The target was an AMMECR1 domain-containing protein from an Atribacteria bacterium, possibly a single domain of it. Its site comprised strands, flanking helices and the loops around them.

Target sequence: MKAKEESAYVRLARETVENYIKHGKIITPPLGLPEEMTNQKAGAFVSIKKFGNLRGCIGTFMPTQENIAQEIIKNAISAAVDDPRFSPVTVSELGDLIIFSSLF

Starting sequence of the 69-residue minibinder: PPLPPGVQIPGLDLNDPENFLRTIRRYFRQLGGDDPEVRRQLRKSKRAYRRFLARADPNDEILVFIFPQ

This is the structural model for those sequences.
Amino acid sequence: MKAKEESAYVRLARETVENYIKHGKIITPPLGLPEEMTNQKAGAFVSIKKFGNLRGCIGTFMPTQENIAQEIIKNAISAAVDDPRFSPVTVSELGDLIIFSSLF
Amino acid sequence: PPLPPGVQIPGLDLNDPENFLRTIRRYFRQLGGDDPEVRRQLRKSKRAYRRFLARADPNDEILVFIFPQ
């Protein structure tokens, strides 16, 4: 179950980045997430890498959102487009960052 | 510069343990470095981060670390 919960965190972050970059859409937490992600608060860090190199990393030490899922959503977007060290992630980069095929 | 609580923190890399641990220590020092409760939370946070590193695949393109409360 621990590996599955880490996958749910990463899956949410990936879905968030994909929807934001491709469609400009900020998703809401999907149904079926582990209860802790919608019933608890925490700080969260999201790191994005491209070919083994840092592409963006933004996080919070304390909760700023209603729950863990919303925290991940906010920080995933920021890691993708608001890290001052890097330009915003582009649609063409998604194939190098996002595992659309790995979800299948 | 002081690390604001409740604000997104840039300039970090989850795969750079020395940098990330230094930032965690700096954050807790600003909360009250001599306070026993703050020191306990710091130890909890460092332990959680080290466990995360031991289990994370460094080749994954997306990593998520949940910061313990």

The binder's strand paired with the target strand around Phe45 and Ser47, while its N-terminal loop and first helix lay against target Phe45 and Phe61. Each variant carried edits to the parent, the best binder up to that point. All structures and effects described here came from modelling and, though plausible, were not verified by experiment.

## Variant 1: position 20

What histidine in place of Phe20 did to predicted binding was weaken it greatly. From the binder's first helix, Phe20 had rested against target Phe45, whereas histidine found no stable contact. Binder Leu14 also lost Phe45. The smaller, more polar ring probably fitted this hydrophobic cluster poorly.

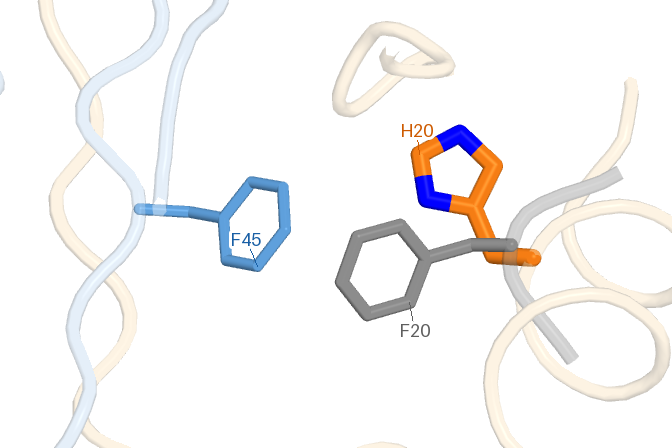
Histidine in place of Phe20 near target Phe45, with the old side chain gray, the new one orange and target residues blue. Throughout, dashed lines are the polar contacts of just the one model drawn; some don't hold up in repeat predictions, and the text doesn't count them.

## Variant 2: positions 8 and 64

The variant with threonine in place of Gln8 and phenylalanine in place of Val64 looked like a step backward in the model. Loop residue 8 kept target Ile58 and gained Pro84 but lost its hydrogen bond to Ser78. On the strand, Phe64 retained target Tyr9 and Val10 but lost Ile72. Either edit could have been responsible.

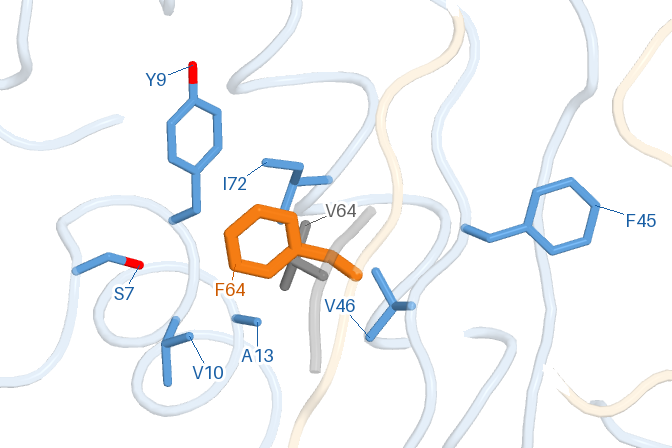
Phenylalanine in place of Val64, with target Tyr9, Val10 and Ile72.

## Variant 3: positions 6 and 67

With tyrosine in place of Gly6 and threonine in place of Phe67, the binder was predicted to bind much as before. Loop residue 6 only grazed the target in either form. Thr67 kept the backbone pairing with target Gly43 and the contact with Phe61, adding hydrogen bonds to both backbones and contact with Phe45. These may have offset the missing ring. The parent was retained.

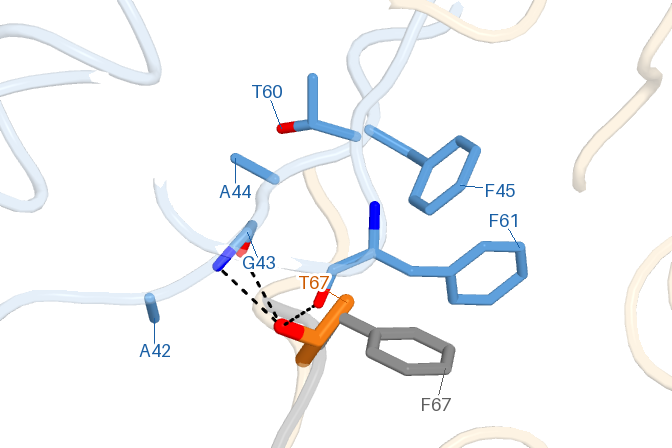
Threonine in place of Phe67, with target Gly43, Phe45 and Phe61.

## Variant 4: position 69

With phenylalanine in place of Gln69, predicted recognition of the target deteriorated. The binder's terminal glutamine had touched target Ala42 and Pro63 and hydrogen-bonded to the backbone of Phe61. Phenylalanine lay against Lys41 and Pro63 without that bond, suggesting that a polar side chain served better here.

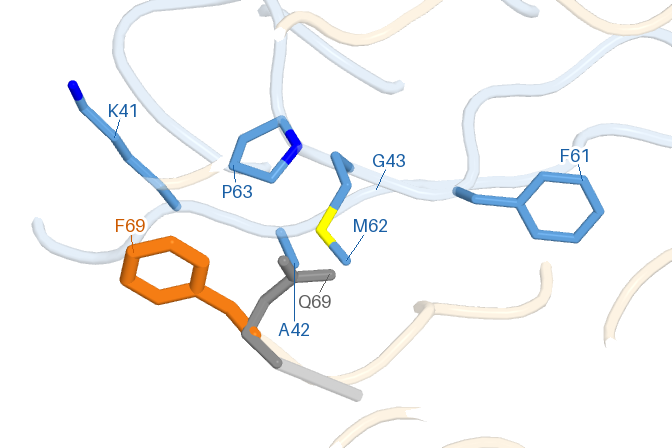
Phenylalanine in place of Gln69, with target Lys41, Ala42, Phe61 and Pro63.

## Variant 5: positions 20 and 24

What leucine in place of Phe20 and threonine in place of Ile24 did to modelled binding was weaken it. Leu20 still reached target Phe45, and Thr24, in the same helix, settled against Phe61, which isoleucine had only brushed. These contacts did not explain the decline, although both edits reduced hydrophobic bulk.

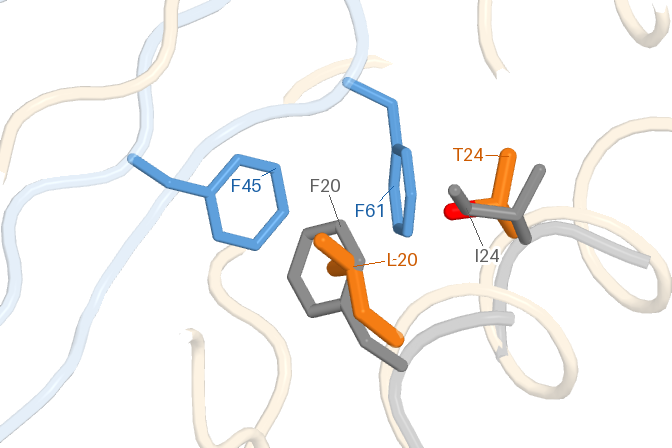
Leucine in place of Phe20 and threonine in place of Ile24, with target Phe45 and Phe61.

## Variant 6: position 62

The variant with threonine in place of Ile62 looked like a long step backward in predicted binding. Ile62, on the binder's strand, had leaned on Val10 and Arg14 of a target helix. Threonine left both and only skimmed target Ile98 and Phe100, while binder Glu61 lost target Leu97. A hydroxyl probably suited this largely nonpolar seat poorly.

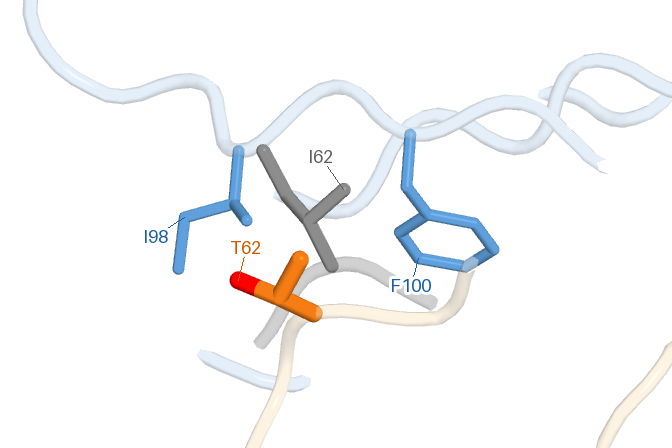
Threonine in place of Ile62 near target Ile98 and Phe100, with the old binder laid onto the new pose.

## Variant 7: position 64

With asparagine in place of Val64, the binder was predicted to bind far less avidly. Valine had nestled among target Tyr9, Val10 and Ile72. The model could not place the variant reliably, so its contacts were unknown. Burying an amide among these hydrophobic groups would plausibly have been costly.

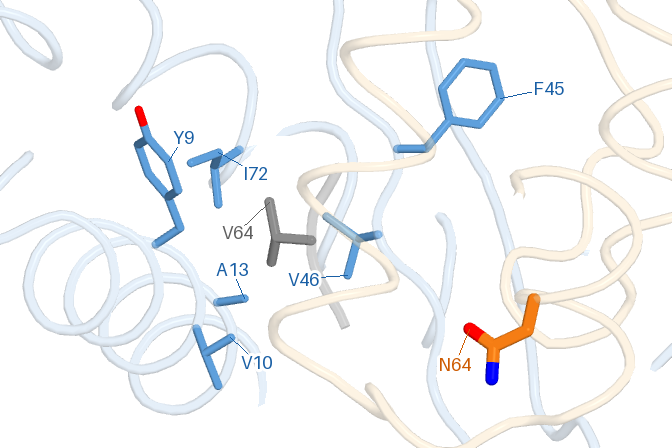
Asparagine in place of Val64, laid onto the earlier design's pose, with target Tyr9, Val10 and Ile72.

## Variant 8: position 61

With serine in place of Glu61, predicted recognition improved greatly. This loop residue, just before the binder's strand, kept its backbone pairing with target Lys49 and its contact with Leu97. Serine added a hydrogen bond to the Leu97 backbone and contact with Phe100. Elsewhere, binder Ile9, Asn15 and Ile62 gained target Phe45, Lys49 and Ala13, respectively. A short, neutral hydroxyl probably fitted here better than a long, charged side chain. This variant became the parent.

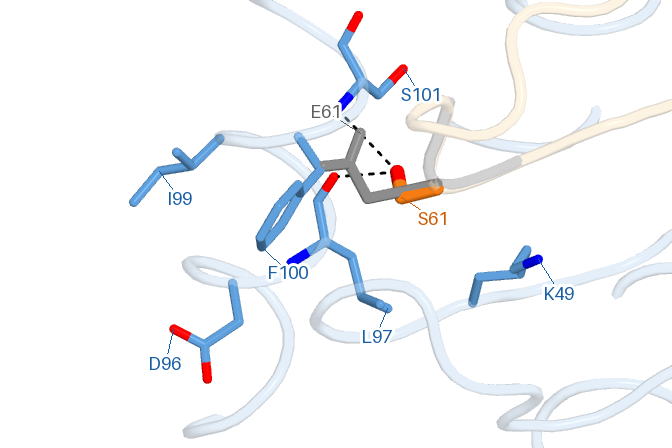
Serine in place of Glu61, with target Lys49, Leu97 and Phe100.

## Variant 9: positions 20 and 65

What tryptophan in place of Phe20 and tyrosine in place of Phe65 did to computed binding was weaken it sharply. Trp20 no longer held target Phe45, and binder Ile9 lost it too. Tyr65 preserved the strand's backbone pairing with Phe45 and also packed against it. The bulky indole was a plausible cause, but the edits were not separated.

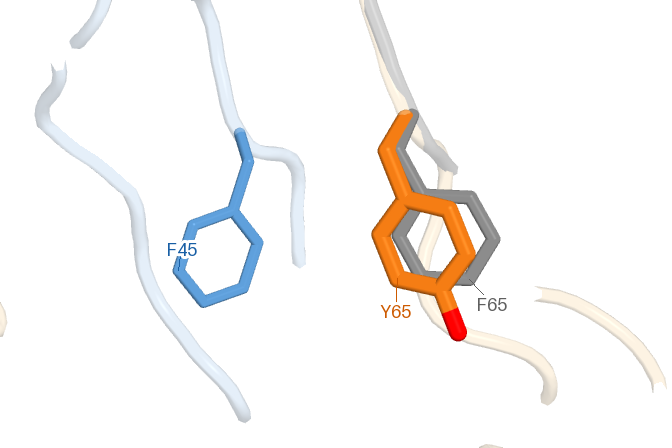
Tyrosine in place of Phe65, with target Phe45.

## Variant 10: position 64

The variant with tryptophan in place of Val64 looked like a major setback in the model. Tryptophan kept target Tyr9 and Val10, reached Leu103 and hydrogen-bonded to Ser7, but lost Ile72, as phenylalanine had. Binder Ile9 and Tyr27 also lost contacts. Together with the asparagine result, this suggested a pocket suited to a small nonpolar residue.

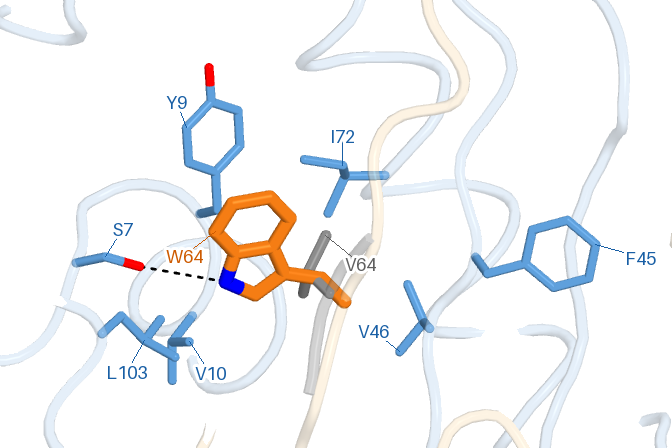
Tryptophan in place of Val64, with target Ser7, Tyr9, Val10, Ile72 and Leu103.

## Variant 11: positions 10 and 63

With serine in place of Pro10 and glutamine in place of Leu63, the binder was predicted to bind more avidly. Loop residue 10 still touched target Pro84, and strand residue 63 still paired with the Ser47 backbone. Binder Gly11 gained a backbone hydrogen bond to target Arg85, while Asn15 lost its bond to target Lys49. Removing proline may have let the loop adjust, but neither edit was tested alone. Both were carried forward in the new parent.

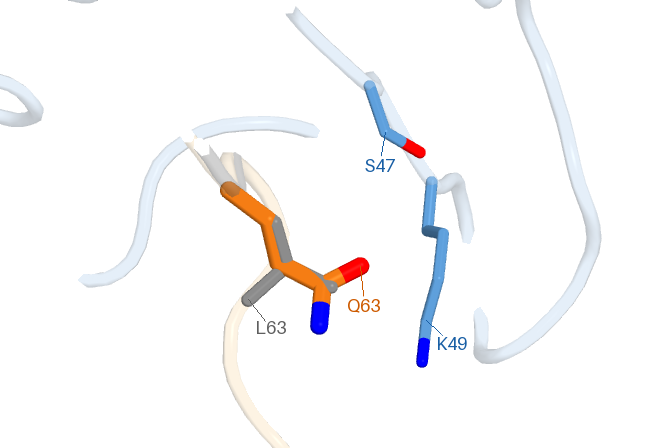
Glutamine in place of Leu63, with target Ser47 and Lys49.

## Variant 12: position 54

With leucine in place of Ala54, predicted recognition continued essentially unaltered. Neither residue, in the binder's second helix, made a lasting target contact, so the extra bulk apparently had nothing to engage. The edit was not kept.

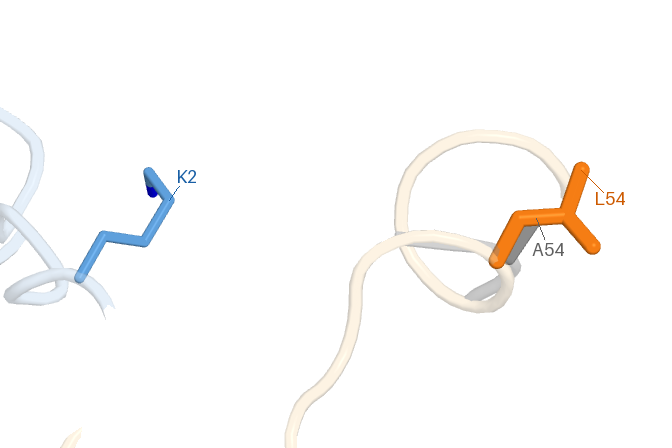
Leucine in place of Ala54, with target Lys2.

## Variant 13: positions 58 and 67

What glutamine in place of Pro58 and tyrosine in place of Phe67 did to predicted binding was weaken it severely. Both loop residues kept their backbone hydrogen bonds, to target Lys49 and Gly43 respectively, but residue 67 lost target Phe45. Binder Ile9, Gly11 and Ile66 also lost contacts, and a new salt bridge from binder Asp57 to target Lys4 did not compensate. The larger ring or the loss of proline's rigidity may have shifted the fit.

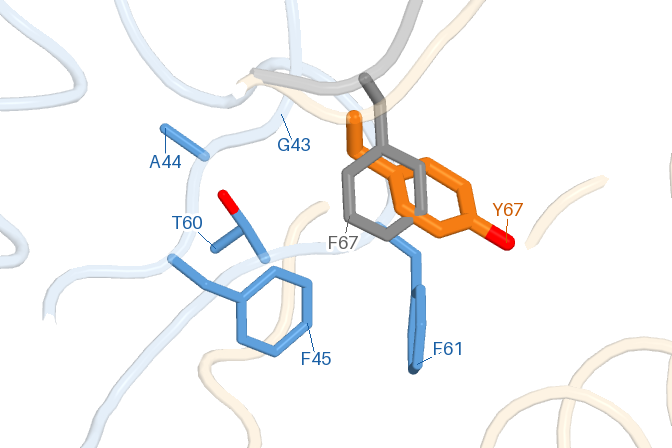
Tyrosine in place of Phe67, with target Gly43, Phe45 and Phe61.

## Variant 14: positions 8 and 58

The variant with asparagine in place of Gln8 and glycine in place of Pro58 looked like a step backward computationally. The shorter amide stayed on target Ile58 but traded hydrogen bonds to Asn75 and Ser78 for a bond to Lys74. Binder Gly11 lost target Arg85. Gly58 kept the backbone bond to target Lys49, though it may have loosened its loop. Neither edit could be singled out.

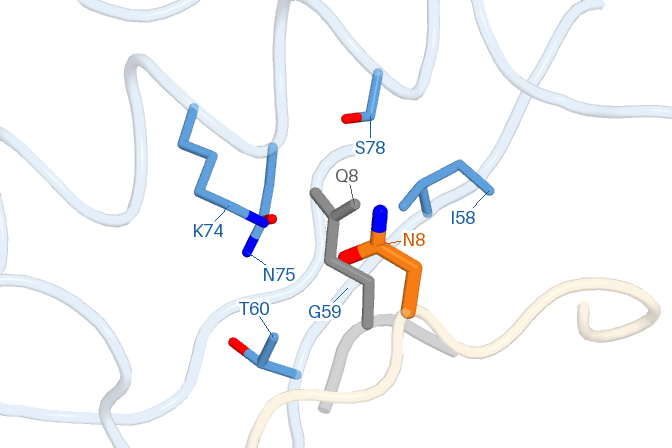
Asparagine in place of Gln8, with target Ile58, Lys74, Asn75 and Ser78.

## Variant 15: position 62

With valine in place of Ile62, the binder was expected to bind about as before. Valine lost target Ala13 but retained Val10 and Arg14. The contrast with similarly sized threonine, albeit in an earlier parent, suggested that nonpolar character mattered more than length. The parent kept isoleucine.

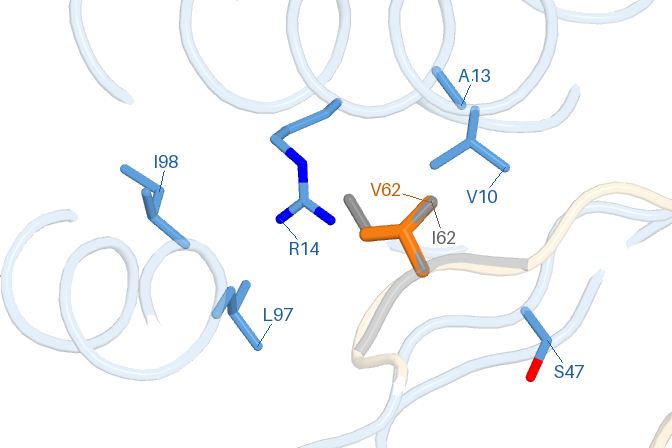
Valine in place of Ile62, with target Val10, Ala13 and Arg14.

## Variant 16: positions 12 and 20

With methionine in place of Leu12 and serine in place of Phe20, modelled recognition deteriorated. Met12 reproduced leucine's contact with target Phe45 and its backbone hydrogen bond to Arg85. Ser20 lost hold of Phe45, making it the likelier, though unproven, cause.

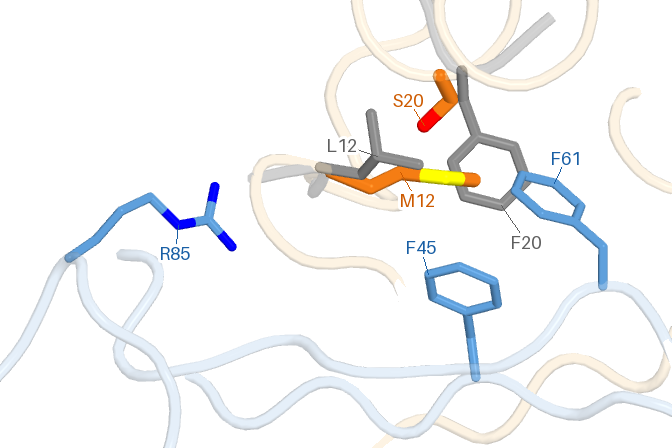
Methionine in place of Leu12 and serine in place of Phe20, with target Phe45, Phe61 and Arg85.

## Variant 17: positions 6 and 20

What glutamate in place of Gly6 and isoleucine in place of Phe20 did to predicted binding was weaken it. Glu6 remained marginal, brushing target Thr64, and binder Gly11 lost its bond to target Arg85. Ile20 still touched target Phe45. As with leucine, an aliphatic group may have substituted imperfectly for the ring, although glutamate could also have contributed.

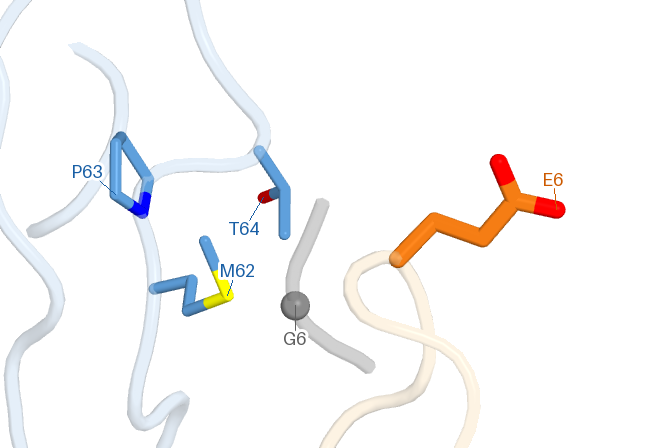
Glutamate in place of Gly6, with target Met62, Pro63 and Thr64.

## Variant 18: position 5

The variant with serine in place of Pro5 looked about even with the parent in the model. This loop proline had only skimmed target Met62 and Pro63, and serine made no persistent contact, so little was apparently at stake. The edit was not kept.

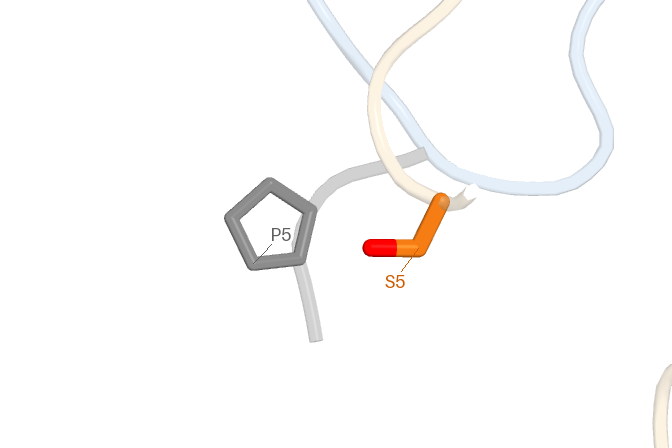
Serine in place of Pro5, with the old binder laid onto the new pose and no target residue close enough to draw.

## The final design

The best design was variant 11, which carried serine in place of Pro10, serine in place of Glu61 and glutamine in place of Leu63. It was predicted to bind far better than the start, and its interface was modelled with confidence.

Final sequence: PPLPPGVQISGLDLNDPENFLRTIRRYFRQLGGDDPEVRRQLRKSKRAYRRFLARADPNDSIQVFIFPQ

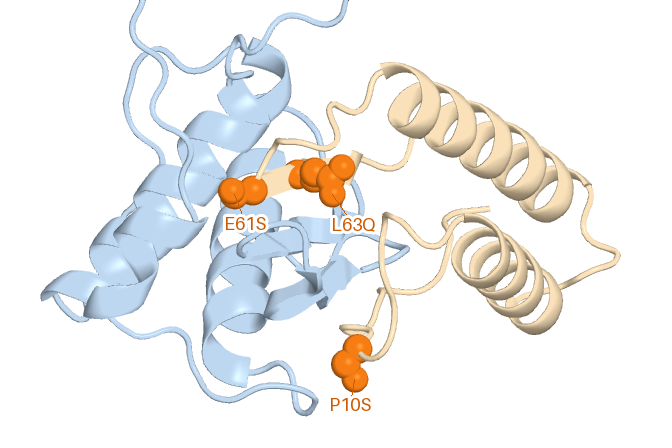
The whole final complex, with the target pale blue, the binder pale orange and side chains that differ from the start as orange spheres.

The predictions favored a binder strand whose residues 61, 63, 65 and 67 paired through the backbone with target Lys49, Ser47, Phe45 and Gly43. Between them, binder residues 62, 64 and 66 presented branched nonpolar side chains to the target helices. Position 62 accepted isoleucine or valine but not threonine, and position 64 favored valine over polar or bulky aromatic residues. Position 61 favored serine over glutamate, with a hydrogen bond to the target Leu97 backbone.

Around target Phe45 and Phe61, the model favored a hydrophobic cluster that included binder Ile9, Leu12, Leu14, Phe20, Tyr27 and Phe67. Every variant lacking Phe20 fared worse, although only histidine was tested alone. Hydrogen-bonding glutamines were preferred at position 69 and, less certainly, position 8, and paired edits gave tentative support to keeping Pro58. Peripheral positions 5 and 54 offered no predicted gain. Above all, the predictions favored avoiding polar or oversized side chains in the hydrophobic seats at binder positions 20, 62 and 64.